# Exploring a minibinder for an Aha1-like domain

The target is the Activator of Hsp90 ATPase homologue 1/2-like C-terminal domain-containing protein from Bacteroidota.

Target sequence: MEFTLKTTLNAQAKDIYNAWISSEGHTKMTGGKATASNKIGGSFTAWNGYIQGENLVLEQDKRIVQSWRTSQFESHEEDSQVEVLLVEKGDSTELTLIHSKVPESGEHYIKGWDEHYFQPMKKYFTKN

Starting binder: GPEDRPMTAKEIVQFIKENPEYFGERAINAPPKLVQEFGDMTKKEALEYLLENEEELAEKYGLR

Nothing here has been measured: every structure and every effect on binding is a model's prediction.

## 1. What does leucine do at binder position 9?

Ala9Leu is predicted to be very damaging. The binder's Ala9, in helix 1, rests against the target's Gly49, but with leucine there is no reliable binding pose. Because glycine has no side chain, helices can approach it closely, and leucine probably needs more room than this spot offers.

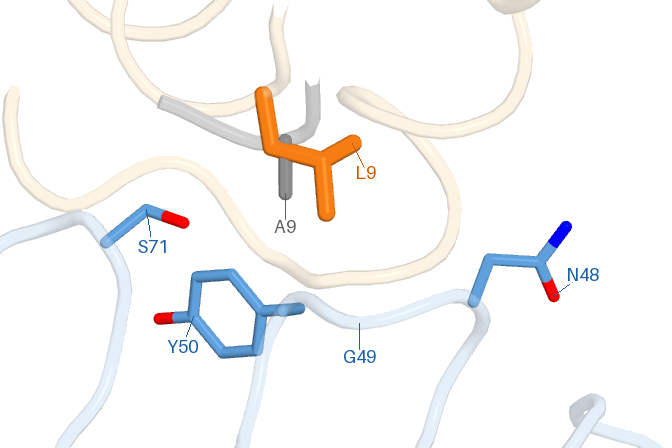
Ala9Leu near the target's Gly49 and Tyr50, with the old side chain gray, the new one orange and target residues blue. Throughout, dashed lines are the polar contacts of just the one model drawn; the text counts only contacts that most of the models share.

## 2. How does lysine fare at position 13?

Val13Lys ranks far lower than the baseline. Val13, also in helix 1, nestles against the target's Ser71 and Gln72, whereas the lysine variant cannot be placed with confidence. A long, charged side chain may be a poor substitute for compact nonpolar packing.

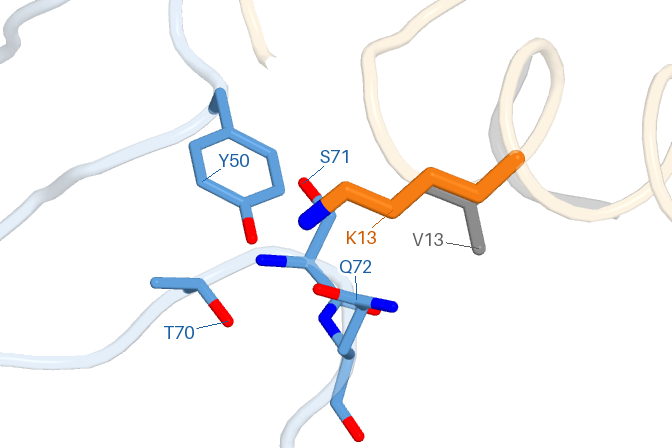
Val13Lys overlaid on the earlier pose, near the target's Ser71 and Gln72.

## 3. What comes of tyrosine at position 30?

Ala30Tyr leaves the ranking essentially unchanged, so the baseline stays. Alanine in helix 2 only grazes the target's Tyr50 and Gln72, and tyrosine only grazes His116. The ring is accommodated but finds little to lean on.

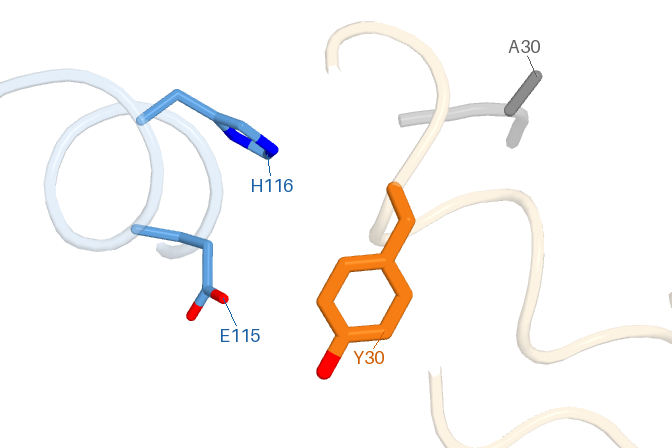
Ala30Tyr near the target's Glu115 and His116, with the old binder overlaid on the new pose.

## 4. And serine at position 13?

Val13Ser is predicted to be damaging. Valine's contacts with the target's Ser71 and Gln72 give way to an uncertain pose. Serine is small, so excess bulk cannot be the only hazard here; valine's branched, nonpolar surface seems to matter.

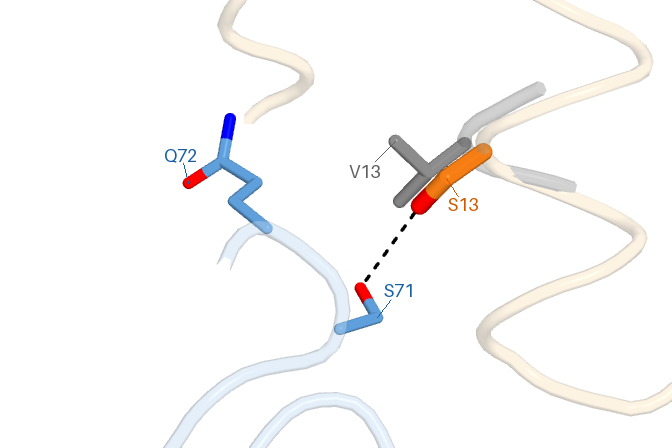
Val13Ser beside the target's Ser71 and Gln72.

## 5. What does histidine do at position 9?

With Ala9His, the design ranks much lower. Alanine's fit against the target's Gly49 is again replaced by no dependable pose. Histidine and leucine differ in chemistry but are both larger than alanine, which points to crowding.

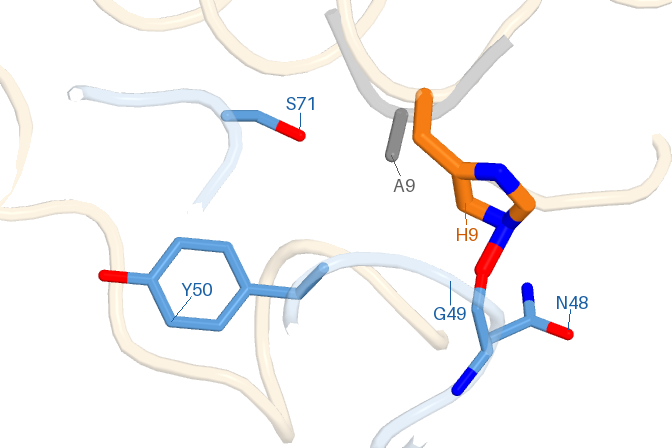
Ala9His near the target's Asn48, Gly49 and Tyr50.

## 6. How does leucine compare with lysine at position 10?

Lys10Leu is predicted to be tolerated, without displacing the baseline. Either side chain in this helix 1 position merely brushes the target's Ser71, suggesting that the positive charge contributes little.

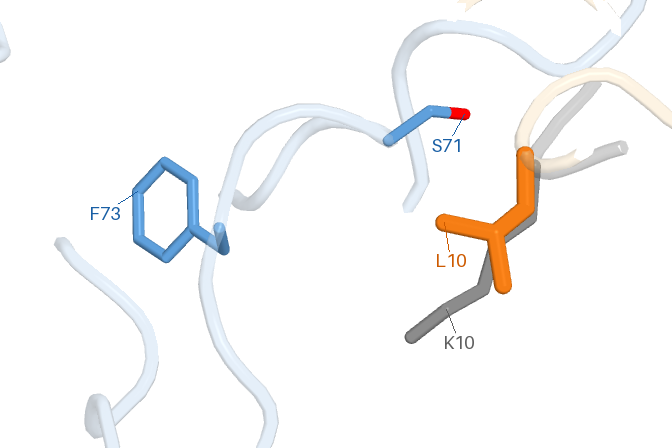
Lys10Leu near the target's Ser71 and Phe73.

## 7. What happens with methionine at position 31?

Pro31Met is predicted to be strongly advantageous and becomes the baseline. Proline, in helix 2, has no consistent contact with the target, while methionine lies against the target's Tyr50 and Gln72. Its flexible, sulfur-containing side chain is well suited to covering an aromatic ring.

Nearby, the binder's Ile28 now meets the target's His108, and the backbone of binder Asn29 hydrogen-bonds to His116. The gain may therefore reflect both added packing and a better-seated helix.

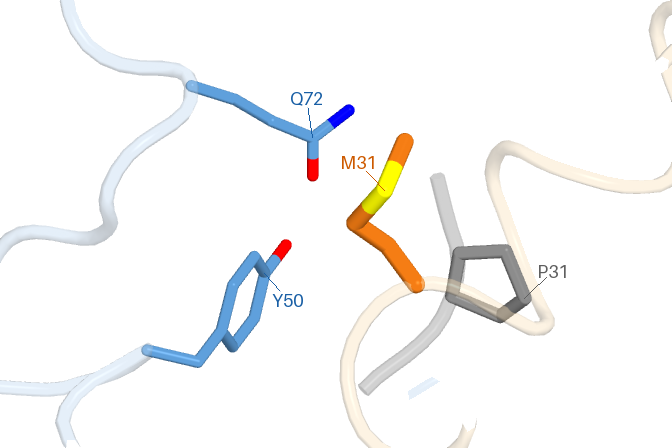
Pro31Met beside the target's Tyr50 and Gln72.

## 8. What does threonine change at position 35?

Val35Thr ranks about level with the baseline and is not kept. Valine, in helix 2, touches the target's Asn48 and Tyr50. The similarly shaped threonine retains Tyr50, hydrogen-bonds to the backbone of Trp47 and has a backbone hydrogen bond with Asn48; binder Val13 also reaches Tyr50. The new bonds may only repay the cost of taking a polar group out of water.

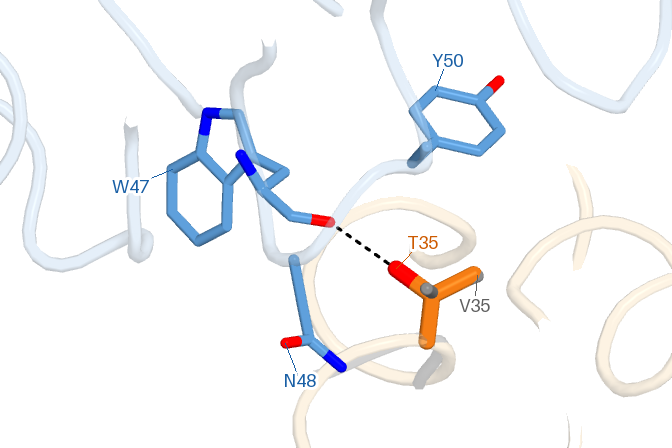
Val35Thr among the target's Trp47, Asn48 and Tyr50.

## 9. What about threonine at position 29?

Asn29Thr is predicted to be tolerated, and the baseline stands. The hydrogen bond from this helix 2 residue to the target's His116 survives, as a backbone interaction can when the side chain changes. Threonine adds contact with the target's Lys111, while binder Ala9 loses Gly49, so the changes may cancel.

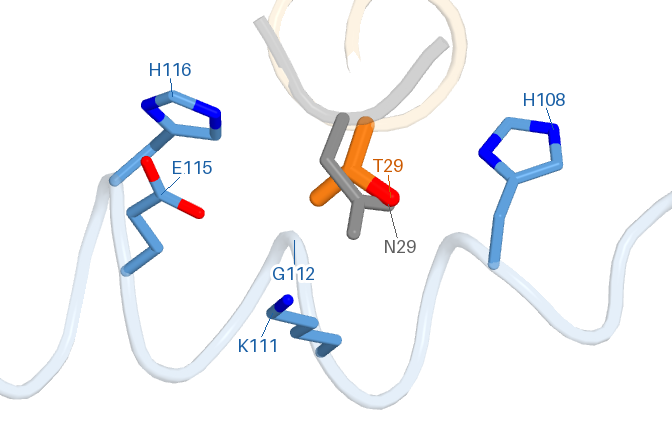
Asn29Thr near the target's His108, Lys111 and His116.

## 10. How does asparagine fare at position 30?

Ala30Asn ranks lower. Alanine in the current baseline skims the target's His116, asparagine skims Glu115 and His116, and binder Ala9 loses its contact with Gly49. These contacts do not clearly explain the drop. Asparagine's weak preference for helices might contribute.

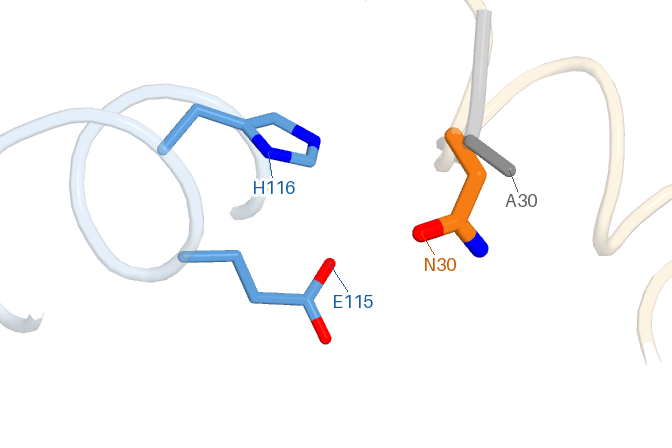
Ala30Asn near the target's Glu115 and His116.

## 11. What does arginine do at position 28?

Ile28Arg is predicted to be damaging. Both residues lie against the target's His108 from helix 2, and the variant even adds contact between binder Val13 and the target's Tyr50. Contacts alone do not account for the result, though compact, nonpolar isoleucine may suit the histidine ring better than a flexible, charged chain.

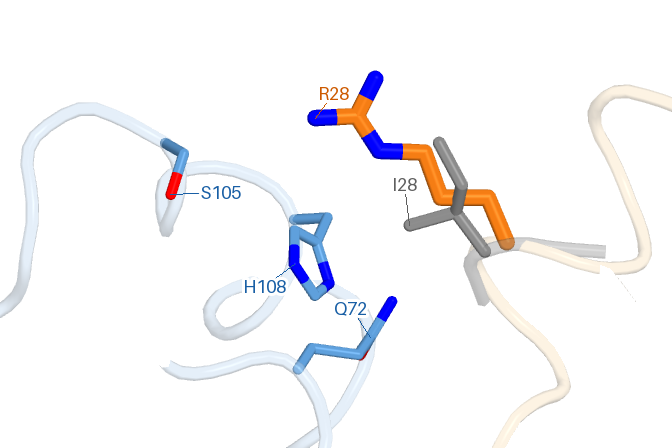
Ile28Arg near the target's Gln72, Ser105 and His108.

## 12. What follows from alanine at position 13?

Val13Ala ranks below the baseline. Alanine keeps the target's Ser71 but no longer reaches Gln72. The binder's Gln36 also loses its packing with target Gly32 and its hydrogen bond to the backbone of target Lys33. A new salt bridge between binder Lys17 and target Glu74 apparently cannot compensate. Together with lysine and serine, this suggests that position 13 needs both valine's size and its nonpolar character.

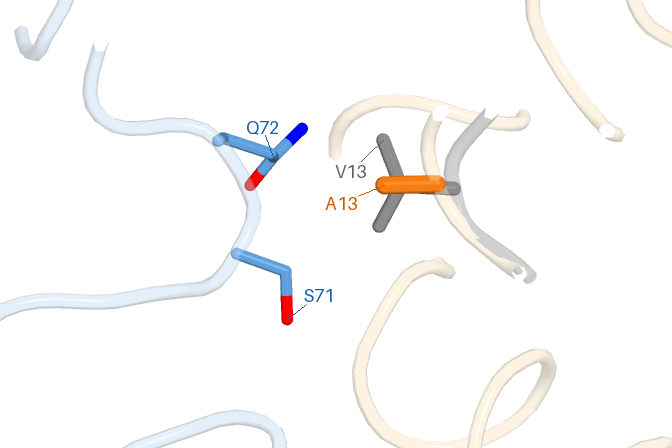
Val13Ala beside the target's Ser71 and Gln72.

## 13. What does alanine do at position 39?

Gly39Ala is predicted to be advantageous and joins Pro31Met in the baseline. Glycine, in the loop after helix 2, hardly reaches the target's Asn48, whereas alanine packs against it. The added methyl group plausibly fills a small gap and may stiffen the loop. Neighboring contacts shift too: binder Gln36 gains the target's Trp47 and loses Gly32, and binder Val35 releases Asn48.

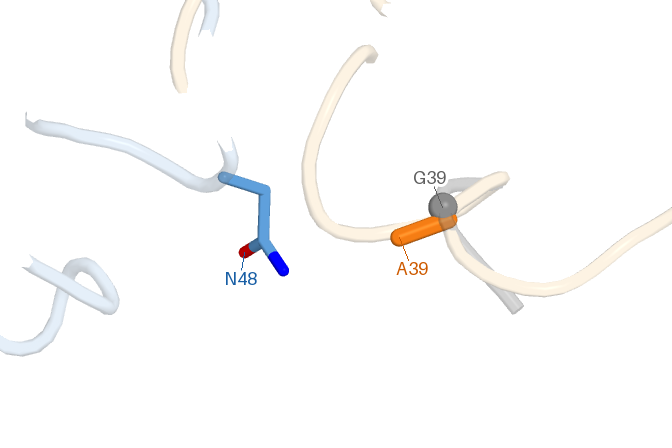
Gly39Ala beside the target's Asn48.

## 14. How does leucine at position 9 fare in this background?

Ala9Leu again ranks far lower. This time leucine does sit against the target's Gly49, as alanine does, but binder Ala39 loses Asn48. The extra bulk may push the binder away from that target loop, consistent with the crowding inferred earlier.

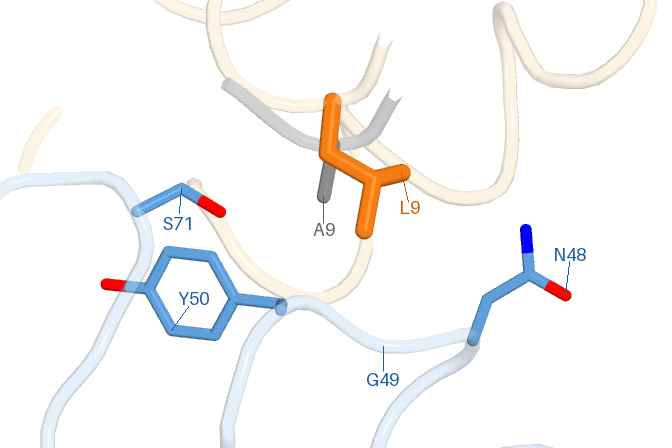
Ala9Leu near the target's Asn48, Gly49 and Tyr50.

## 15. What happens with isoleucine at position 32?

Pro32Ile is predicted to be severely damaging. Pro32, in helix 2, sits among the target's Trp47, Tyr50 and His116, and the isoleucine variant has no convincing pose. Proline's ring often stacks well on aromatic side chains while constraining the backbone, and isoleucine probably reproduces neither role.

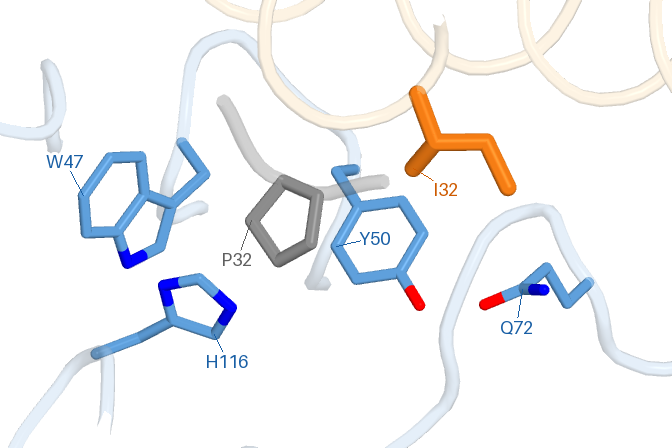
Pro32Ile overlaid on the earlier pose, among the target's Trp47, Tyr50 and His116.

## 16. What does methionine change at position 47?

Leu47Met makes no real difference to the ranking and is not adopted. This helix 3 position has no lasting contact with the target before or after, and the replacement keeps it nonpolar.

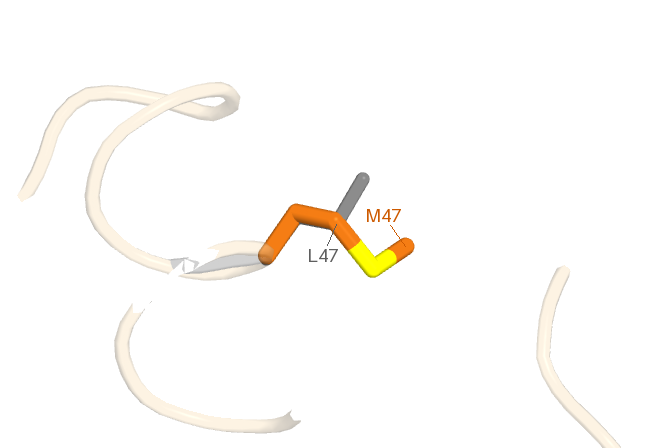
Leu47Met, with no target residue close enough to draw.

## 17. And leucine at position 2?

Pro2Leu is predicted to be tolerated, leaving the baseline as it is. Neither residue engages the target consistently from the binder's N-terminal loop, which likely explains the indifference.

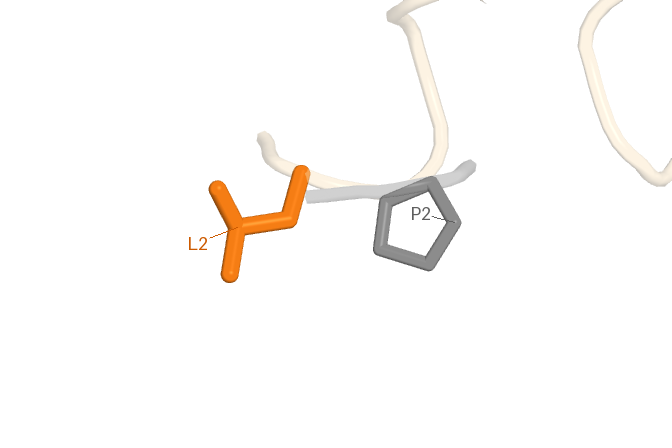
Pro2Leu with the old binder overlaid on the new pose and no target residue near enough to show.

## What does this target want from a binder?

The best design is Pro31Met + Gly39Ala, which ranks far higher than the start and has a confidently predicted interface.

Final binder: GPEDRPMTAKEIVQFIKENPEYFGERAINAMPKLVQEFADMTKKEALEYLLENEEELAEKYGLR

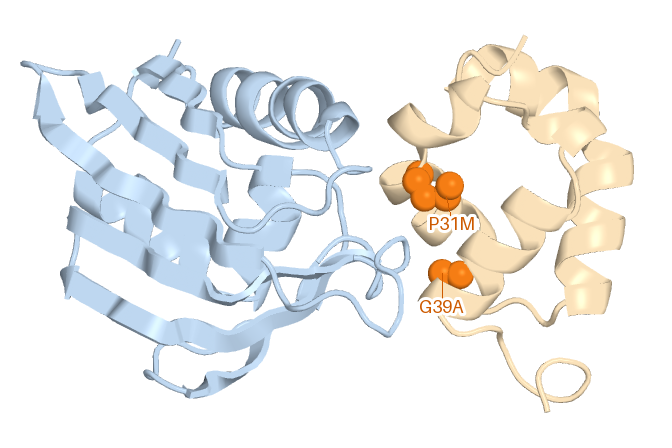
The final complex, with the target pale blue, the binder pale orange and the side chains that differ from the start as orange spheres.

The predictions favor close, largely nonpolar packing around the target's Trp47, Tyr50 and His116. Binder helix 2 supplies most of it, with proline at 32 among those rings, flexible methionine at 31 against Tyr50 and Gln72, and valine or threonine at 35 against Tyr50. Isoleucine at 28 covers His108, and the backbone at 29 bonds to His116. The binder's Lys33 lies against Trp47 and His116, and its Gln36 bonds to the backbone of target Gly31 and Lys33, though neither was varied.

Around this core, the predictions favor compact side chains: alanine at 9 against the target's Gly49, valine at 13 against Ser71 and Tyr50, and alanine at 39 against Asn48. They disfavor bulk at 9, smaller or charged residues at 13, arginine at 28, asparagine at 30 and isoleucine at 32. Extra hydrogen bonds or salt bridges do not guarantee a higher rank, and the replacements tried away from the interface leave it about the same.